# Side-chain preferences of a minibinder against ribosomal protein uL23

The target is large ribosomal subunit protein uL23 from the Microgenomates group, or possibly one domain of it: METSQILTRPIISEKSLNQAALGWYTFAVATQARKPEIKKAVEETFGVKVLAVKTMIVKGKKRRVGRRQRLITTSPWKKALVKLPTEQKIDLFEVKK

The starting design is a 63-residue, three-helix minibinder: HESEEERLQKKAFRILKYYWKKSKGKREYQLGFAEDMLDIAEKLGDKRYMKDAEEAYEEALNQ

Co-folded model of the target and the binder:
């Protein structure tokens, strides 16, 4: 699987921001992506060293949105946490101008 | 006084809104960021954040 197809988006939440302060960065990744592929994708994309990778499947959920209360259903997706050395950072998890 | 949790939730919302705007034209990406905004707004329990997140989701959906 190509590196450009593995990382879907950064996952931004109060929890992932706390984890980023500890050197763990959270991404949505392609469901079929394996840990070695995720490691390579992050290292190539951000020019960093990845010390560890954790993955899990996040189950979909149902939600009602808007004044029409439209029912939406989210699909399951794969979440990856990657550990970086203390001196390295991925700045996608910072407030942008 | 806002709690540290609340502060981080608001920070996360601002970052997500930035990415939502930057992903205009990429419907699936915008929907993902807007969904994450909805999650934060629910935890905040703040009507303004919820309205903002719902509008972001609906705009992306109708794209």
């Amino acid at each position: 699987m190509e590196t450009s197809q593995i990382l879907t988006r950064p996952i931004i939440s109060e929890k992932s921001l706390n984890q980023a302060a500890l050197g763990w960065y959270t991404f949505a990744v392609a469901t079929q992506a394996r840990k070695p592929e995720i490691k390579k994708a992050v290292e190539e994309t951000f020019g960093v060293k990845v010390l560890a990778v954790k993955t899990m499947i996040v189950k979909g959920k149902k939600r009602r949105v808007g004044r029409r209360q439209r029912l939406i259903t989210t699909s399951p997706w794969k979440k990856a946490l990657v550990k970086l050395p203390t001196e390295q950072k991925i700045d996608l998890f910072e407030v942008k101008k | 006084h806002e709690s540290e949790e609340e502060r981080l939730q608001k920070k996360a919302f601002r970052i997500l809104k930035y990415y939502w705007k930057k992903s205009k034209g990429k419907r699936e990406y915008q929907l993902g960021f807007a969904e994450d905004m909805l999650d934060i707004a629910e935890k905040l329990g703040d009507k303004r954040y919820m309205k903002d997140a719902e509008e972001a989701y609906e705009e992306a959906l109708n794209q």

Binder helix 1 lies along target Ile12, Glu14 and Leu17 and the loop from Leu92 to Lys96. Helix 2 meets the target's basic Arg9, Lys61 and Arg63, while helix 3 reaches its Val65, Arg70 and Ile72. All structures and binding effects described here are inferred by computation, not observed. Mutations are always in the binder, and each mutant is built on the running best, initially the starting design.

## Helix 3 and the target strands

In Glu54Leu + Leu61Phe, the original residues rest against target Val65 and Arg70, respectively. Binding is predicted to be preserved, and the starting design stays. The replacements keep the same partners, so greater hydrophobicity here seems to add little.

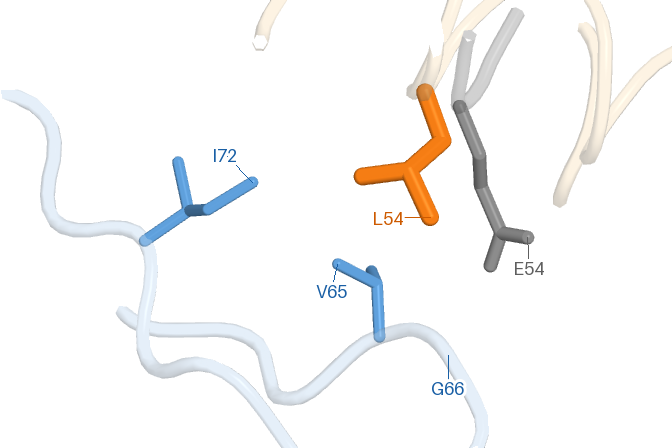
Glu54Leu beside target Val65, Gly66 and Ile72, with the old side chain gray, the new one orange and target residues blue. Dashes in these pictures mark polar contacts in a single prediction; some don't hold up in repeat predictions, and the text doesn't count them.

Glu58Leu + Leu61Glu replaces a glutamate grazing target Val65 and Gly66 and the leucine against target Arg70. The pair boosts predicted binding and becomes the running best. Glu61 forms a salt bridge with Arg70, while Leu58 brushes Val65 and Arg70. Both suit their neighbors chemically, but their contributions cannot be separated.

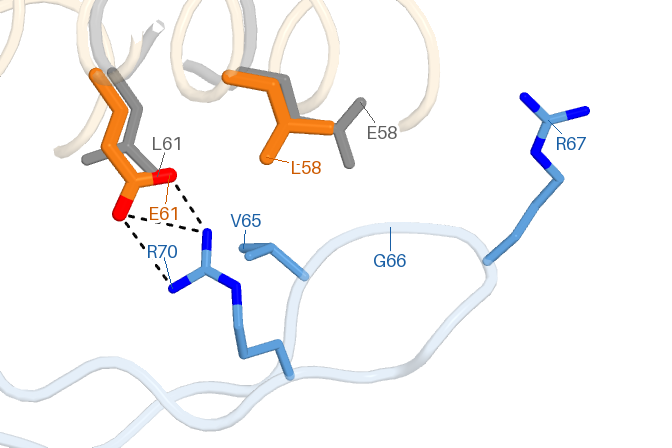
Glu58Leu + Leu61Glu with target Val65, Gly66, Arg67 and Arg70.

## Helix 1 beside target Glu14 and Ile12

Glu5Lys + Gln9Asn + Tyr29Glu changes two neighbors of target Glu14 and a tyrosine skimming target Thr8. Against the running best, this mutant is computed to be better, and all three mutations are carried forward. Lys5 and Asn9 still contact Glu14, and Glu29 lies loosely by target Thr8 and Arg9. Relief of the repulsion between binder Glu5 and target Glu14 is a plausible, though not isolated, cause.

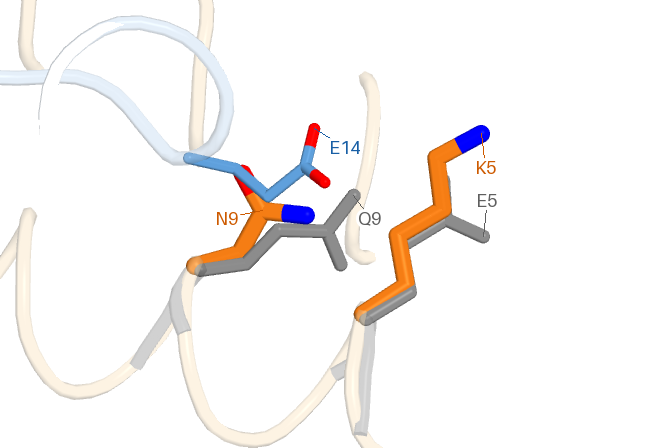
Glu5Lys + Gln9Asn around target Glu14.

Ala12Val + Leu16Gln alters two residues seated against target Ile12, the alanine also touching target Ser13. The predicted result is a loss relative to the running best. Val12 extends to target Leu17, which binder Lys11 no longer touches, and Gln16 hydrogen-bonds to the backbone of target Ile12. Crowding by valine or the polarity of glutamine may outweigh that bond.

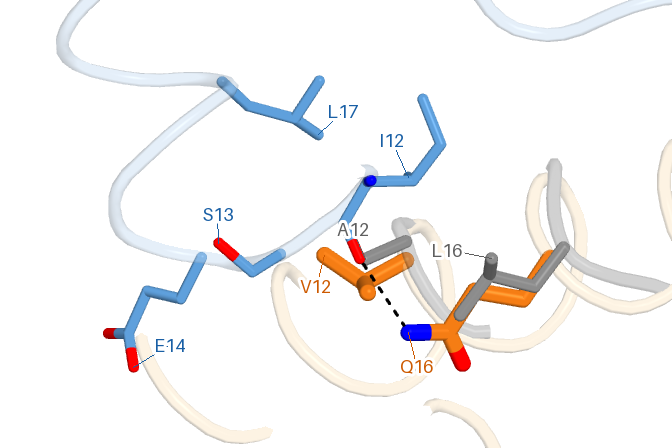
Ala12Val + Leu16Gln with target Ile12, Ser13, Glu14 and Leu17.

## Around target Lys96, Arg9 and Pro10

Tyr18Lys + Gly32Asp + Glu61Tyr changes the tyrosine against target Lys96, a glycine near target Arg9 and the salt-bridge partner of target Arg70. These mutations make modelled binding weaker. Asp32 pairs with Arg9 and Tyr61 hydrogen-bonds to Arg70, but Lys18 hardly reaches Lys96. Binder Tyr19 and Phe33 also lose target Ile12 and Pro10, respectively, suggesting that new polar contacts do not repay disturbed packing.

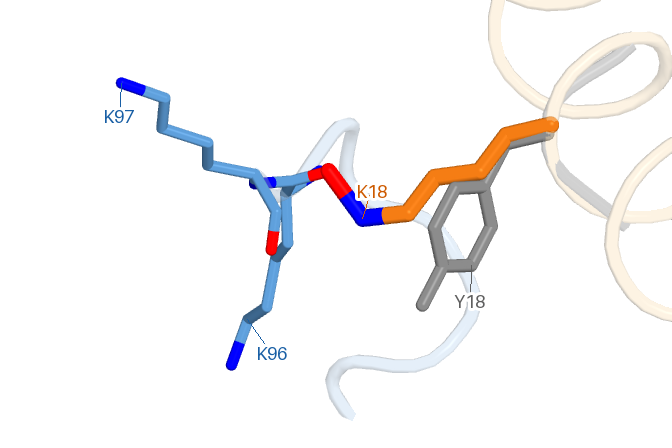
Tyr18Lys near target Lys96 and Lys97.

In Arg14Lys + Phe33Met, the arginine originally contacts target Val95, and the phenylalanine covers target Arg9 and Pro10. Predicted binding is impaired. Both replacements keep these partners, but binder Tyr19 loses target Pro10 and Ile12. The rigid ring at position 33 may help hold the neighboring tyrosine in place.

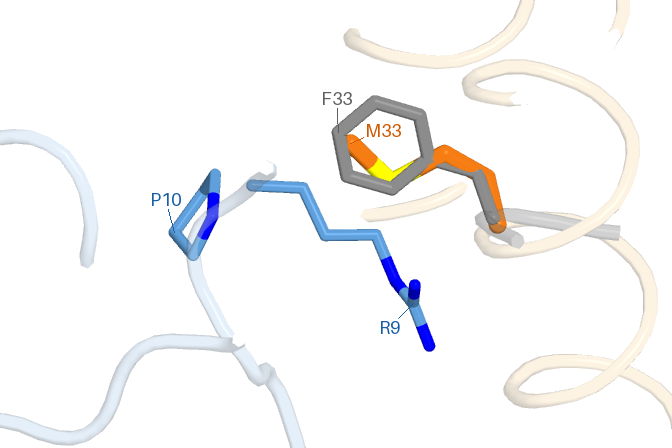
Phe33Met against target Arg9 and Pro10.

## The Leu17 and Ile12 surface and outlying contacts

Leu8Met + Leu58Ser replaces a leucine against target Glu14 and Leu17 and another that, in the running best, rests on target Val65. The pair leaves computed binding essentially as it was and is not adopted. Methionine, similar in bulk to leucine, keeps both partners. Ser58 makes no steady contact, so packing there appears dispensable.

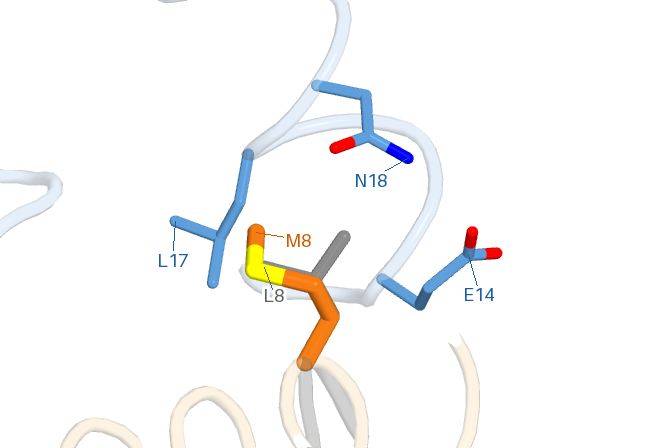
Leu8Met with target Glu14, Leu17 and Asn18.

Lys5Gln + Ala12Ser + Leu16Phe alters residues touching, in turn, target Glu14, Ile12 with Ser13, and Ile12. Compared with the running best, the prediction is far worse. The binder cannot be placed reliably, so no new contacts can be read. Lost charge, added polarity or excess bulk could each be responsible.

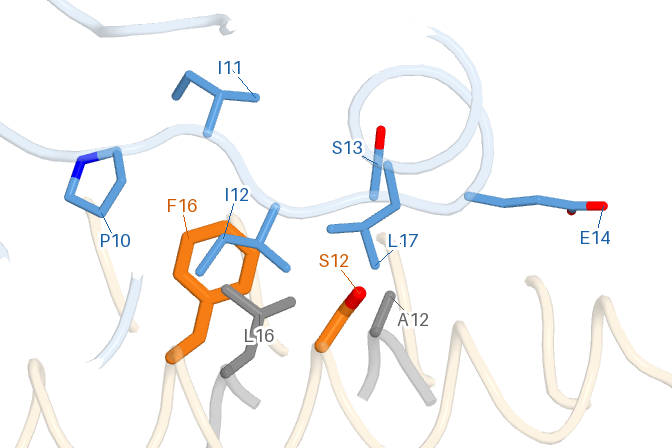
Ala12Ser + Leu16Phe with the target stretch from Pro10 to Glu14, and Leu17.

Glu29Tyr + Asp36Glu + Leu58Glu restores two starting residues, at positions near target Thr8 and Val65, and lengthens the aspartate paired with target Arg9. The modelled result is a loss against the running best. Glu36 keeps the salt bridge and adds contact with target Ile11 and a hydrogen bond to the Ile12 backbone, while Tyr29 and Glu58 touch the target only lightly. These contacts do not explain the loss.

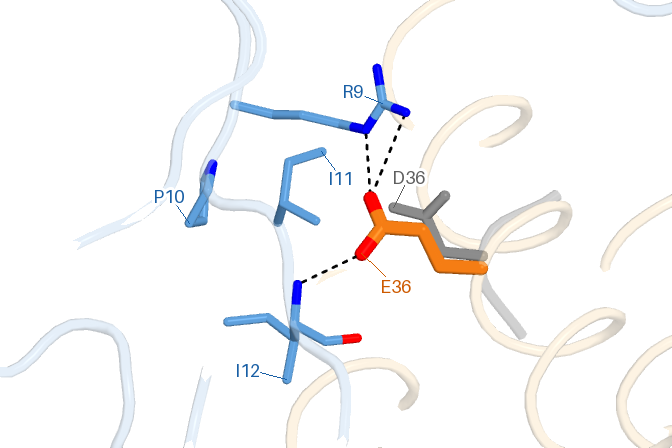
Asp36Glu with target Arg9, Pro10, Ile11 and Ile12.

Leu8Val + Glu29Gln + Glu61Asn changes the leucine against target Glu14 and Leu17, the glutamate near target Thr8 and the glutamate paired with target Arg70. The mutations make no appreciable difference to predicted binding, and the running best stands. Val8 keeps its partners, Gln29 hydrogen-bonds to the Thr8 backbone, and Asn61 only grazes Arg70. The salt bridge thus seems expendable, unless the other changes compensate.

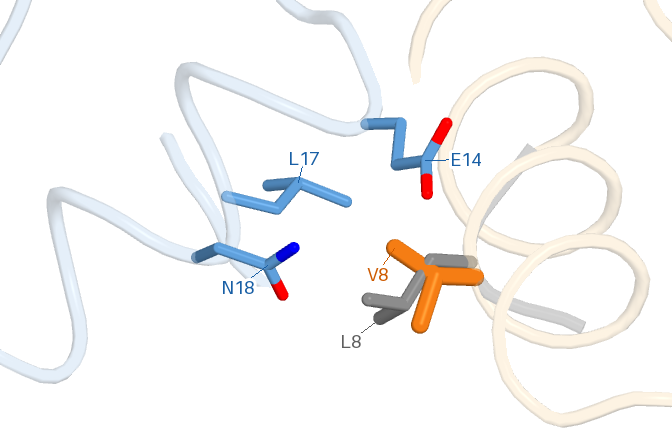
Leu8Val beside target Glu14, Leu17 and Asn18.

In Lys11Leu + Glu35Gln, the lysine originally contacts target Leu17 and Val95 and pairs with target Glu94, while the glutamate lies against target Thr74. Binding is expected to be preserved, and neither mutation is kept. The salt bridge goes but the packing remains, suggesting that the hydrocarbon part of lysine matters more than its charge.

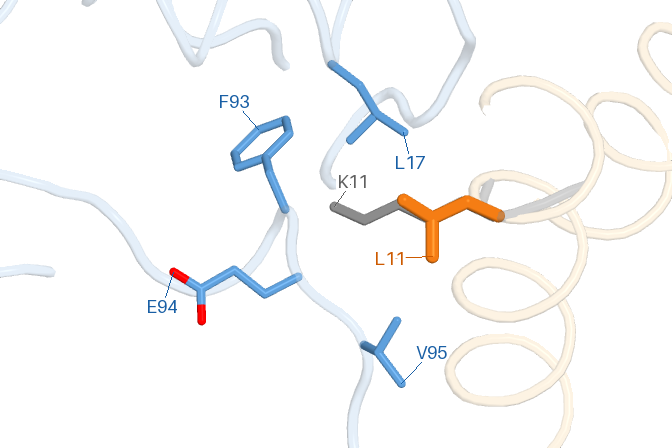
Lys11Leu among target Leu17, Phe93, Glu94 and Val95.

## The target-facing side of helix 1

Lys5Met + Leu16Phe replaces the lysine beside target Glu14 and the leucine against target Ile12. The pair sharply reduces predicted binding, and again no dependable placement emerges. Phenylalanine at position 16 is common to both such mutants and may be too bulky, although both also remove the charge of Lys5.

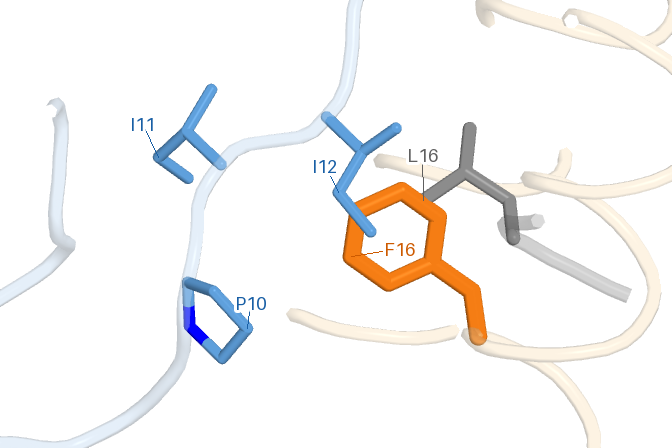
Leu16Phe near target Pro10, Ile11 and Ile12.

Ala12Phe + Glu29Tyr puts rings in place of the alanine against target Ile12 and Ser13 and the glutamate near target Thr8. This mutant is computed to be far worse than the running best. Tyr29 rests on Thr8, and Phe12 additionally reaches target Glu14, Leu17 and Phe93. However, binder Lys5 loses Glu14, and binder Lys11 loses target Leu17 and Val95. The ring at position 12 probably displaces helix 1.

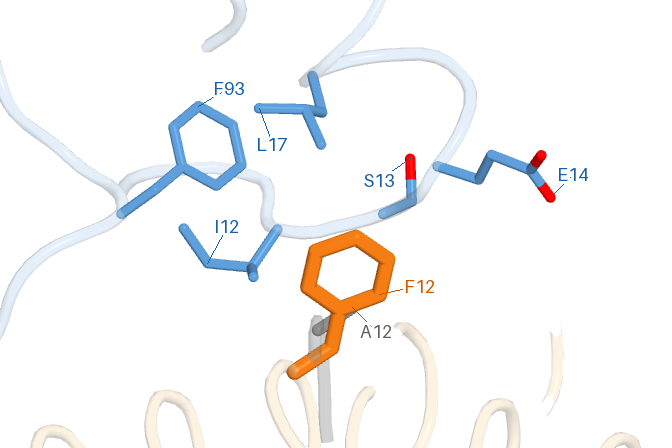
Ala12Phe with target Ile12, Ser13, Glu14, Leu17 and Phe93.

Leu8Trp + Phe33Leu enlarges the residue against target Glu14 and Leu17 and shrinks the one over target Arg9 and Pro10. The predicted result is a large loss. Trp8 spreads to target Ser13 and Phe93, while Leu33 gives up Pro10. Binder Lys11 loses target Leu17 and Val95, and binder Ala12 loses target Ile12. Tryptophan may wedge helix 1 out of position, though the missing ring at 33 could also contribute.

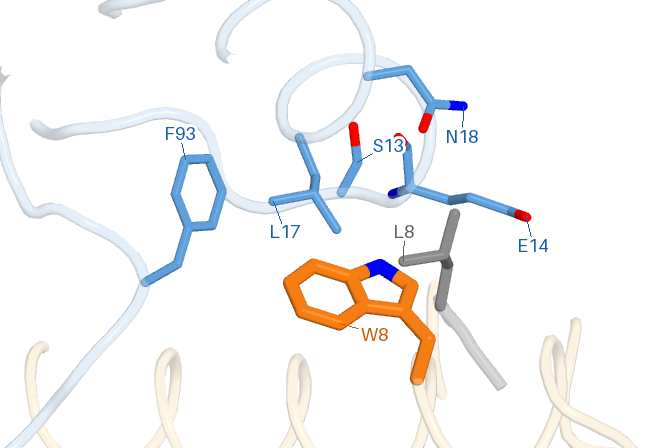
Leu8Trp with target Ser13, Glu14, Leu17, Asn18 and Phe93.

## Helix 2 and the basic target residues

Tyr18Arg + Leu38Met changes the residues lying against target Lys96 and Arg63, respectively. Modelled binding is little different, and the running best is retained. Met38 keeps Arg63, while Arg18 shifts to target Val95, which binder Lys11 and Arg14 relinquish. Position 18 apparently needs neither a ring nor contact with Lys96.

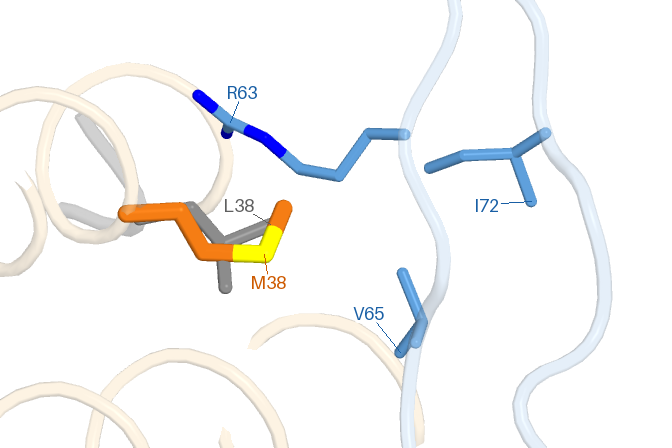
Leu38Met with target Arg63, Val65 and Ile72.

Glu29His + Asp39Trp replaces the glutamate near target Thr8 and the aspartate that bridges target Lys61 and Arg63. Predicted binding is severely impaired. Both new rings make only glancing contact, and binder Tyr19 loses target Ile12. Since position 29 tolerated losing its charge in the glutamine mutant, the broken salt bridges of Asp39 are the likelier cause.

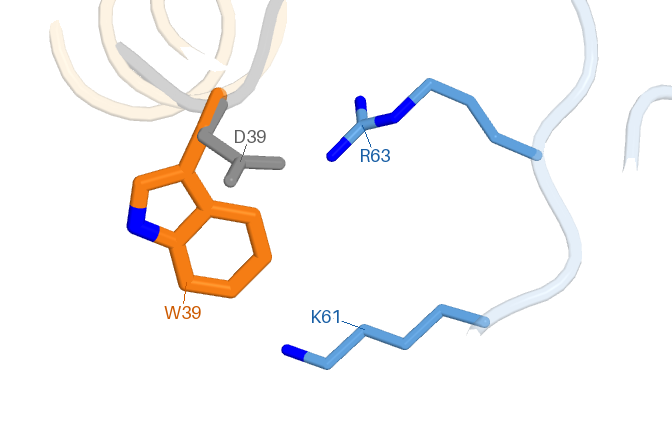
Asp39Trp facing target Lys61 and Arg63.

Asn9Tyr + Asp36Thr + Leu58Glu alters the asparagine beside target Glu14, the aspartate paired with target Arg9 and the leucine on target Val65. The combination greatly reduces expected binding. Tyr9 keeps Glu14 and Glu58 makes only faint contacts, while Thr36 loses Arg9 and binder Ala12 loses target Ile12. The earlier Leu58Glu mutant that kept an acid at 36 lost less, which points tentatively to the missing salt bridge.

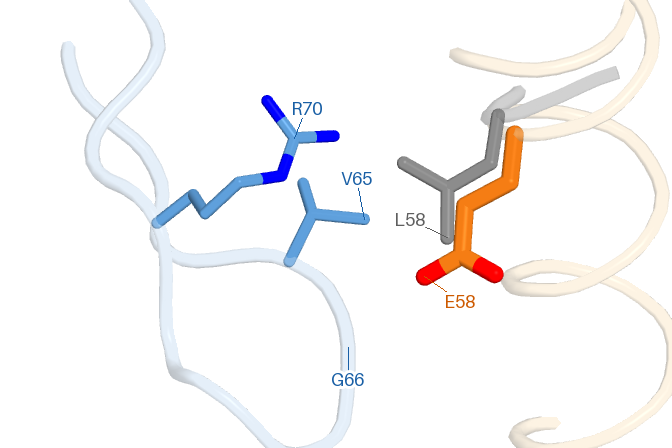
Leu58Glu near target Val65, Gly66 and Arg70.

## What the target asks of a binder

The best design overall carries Glu5Lys + Gln9Asn + Tyr29Glu + Glu58Leu + Leu61Glu and is predicted to bind better than the start, through a confidently modelled interface: HESEKERLNKKAFRILKYYWKKSKGKREEQLGFAEDMLDIAEKLGDKRYMKDAEEAYLEAENQ

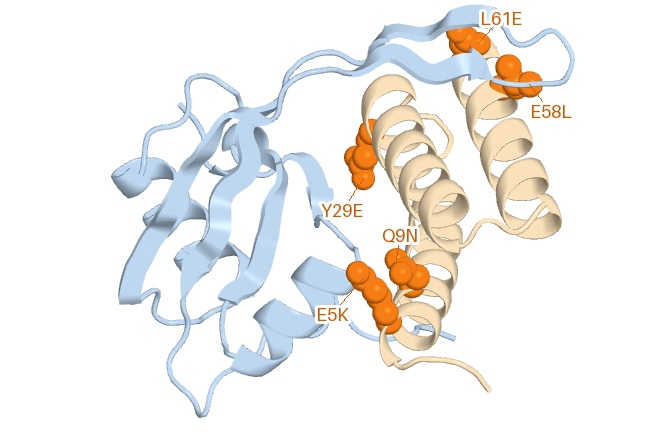
The final complex, with the target pale blue, the binder pale orange and side chains that differ from the start as orange spheres.

Because mutations came in groups, preferences at single positions remain inferences. The predictions favor a close-fitting, nonpolar face on helix 1, with a small residue at binder position 12 and leucine at 16 against target Ile12, and a moderate nonpolar side chain at 8 against target Leu17. Binder Ile15 and Tyr19, never mutated, join this surface to the target's Leu92 to Val95 loop. Phenylalanine is favored at binder position 33, over target Pro10.

Around this core, the predictions favor complementary charges: binder Asp36 facing target Arg9, binder Asp39 facing target Lys61 and Arg63, and lysine rather than glutamate at binder position 5 near target Glu14. Binder positions 11, 18, 35, 38, 54, 58 and 61 appear more permissive, although every mutant restoring Glu58 fares worse.

The changes to avoid are large rings at binder positions 8, 12 and 16 and removal of the acids at 36 and 39. Additional contacts are not in themselves favored, particularly when they come at the expense of existing packing along helix 1.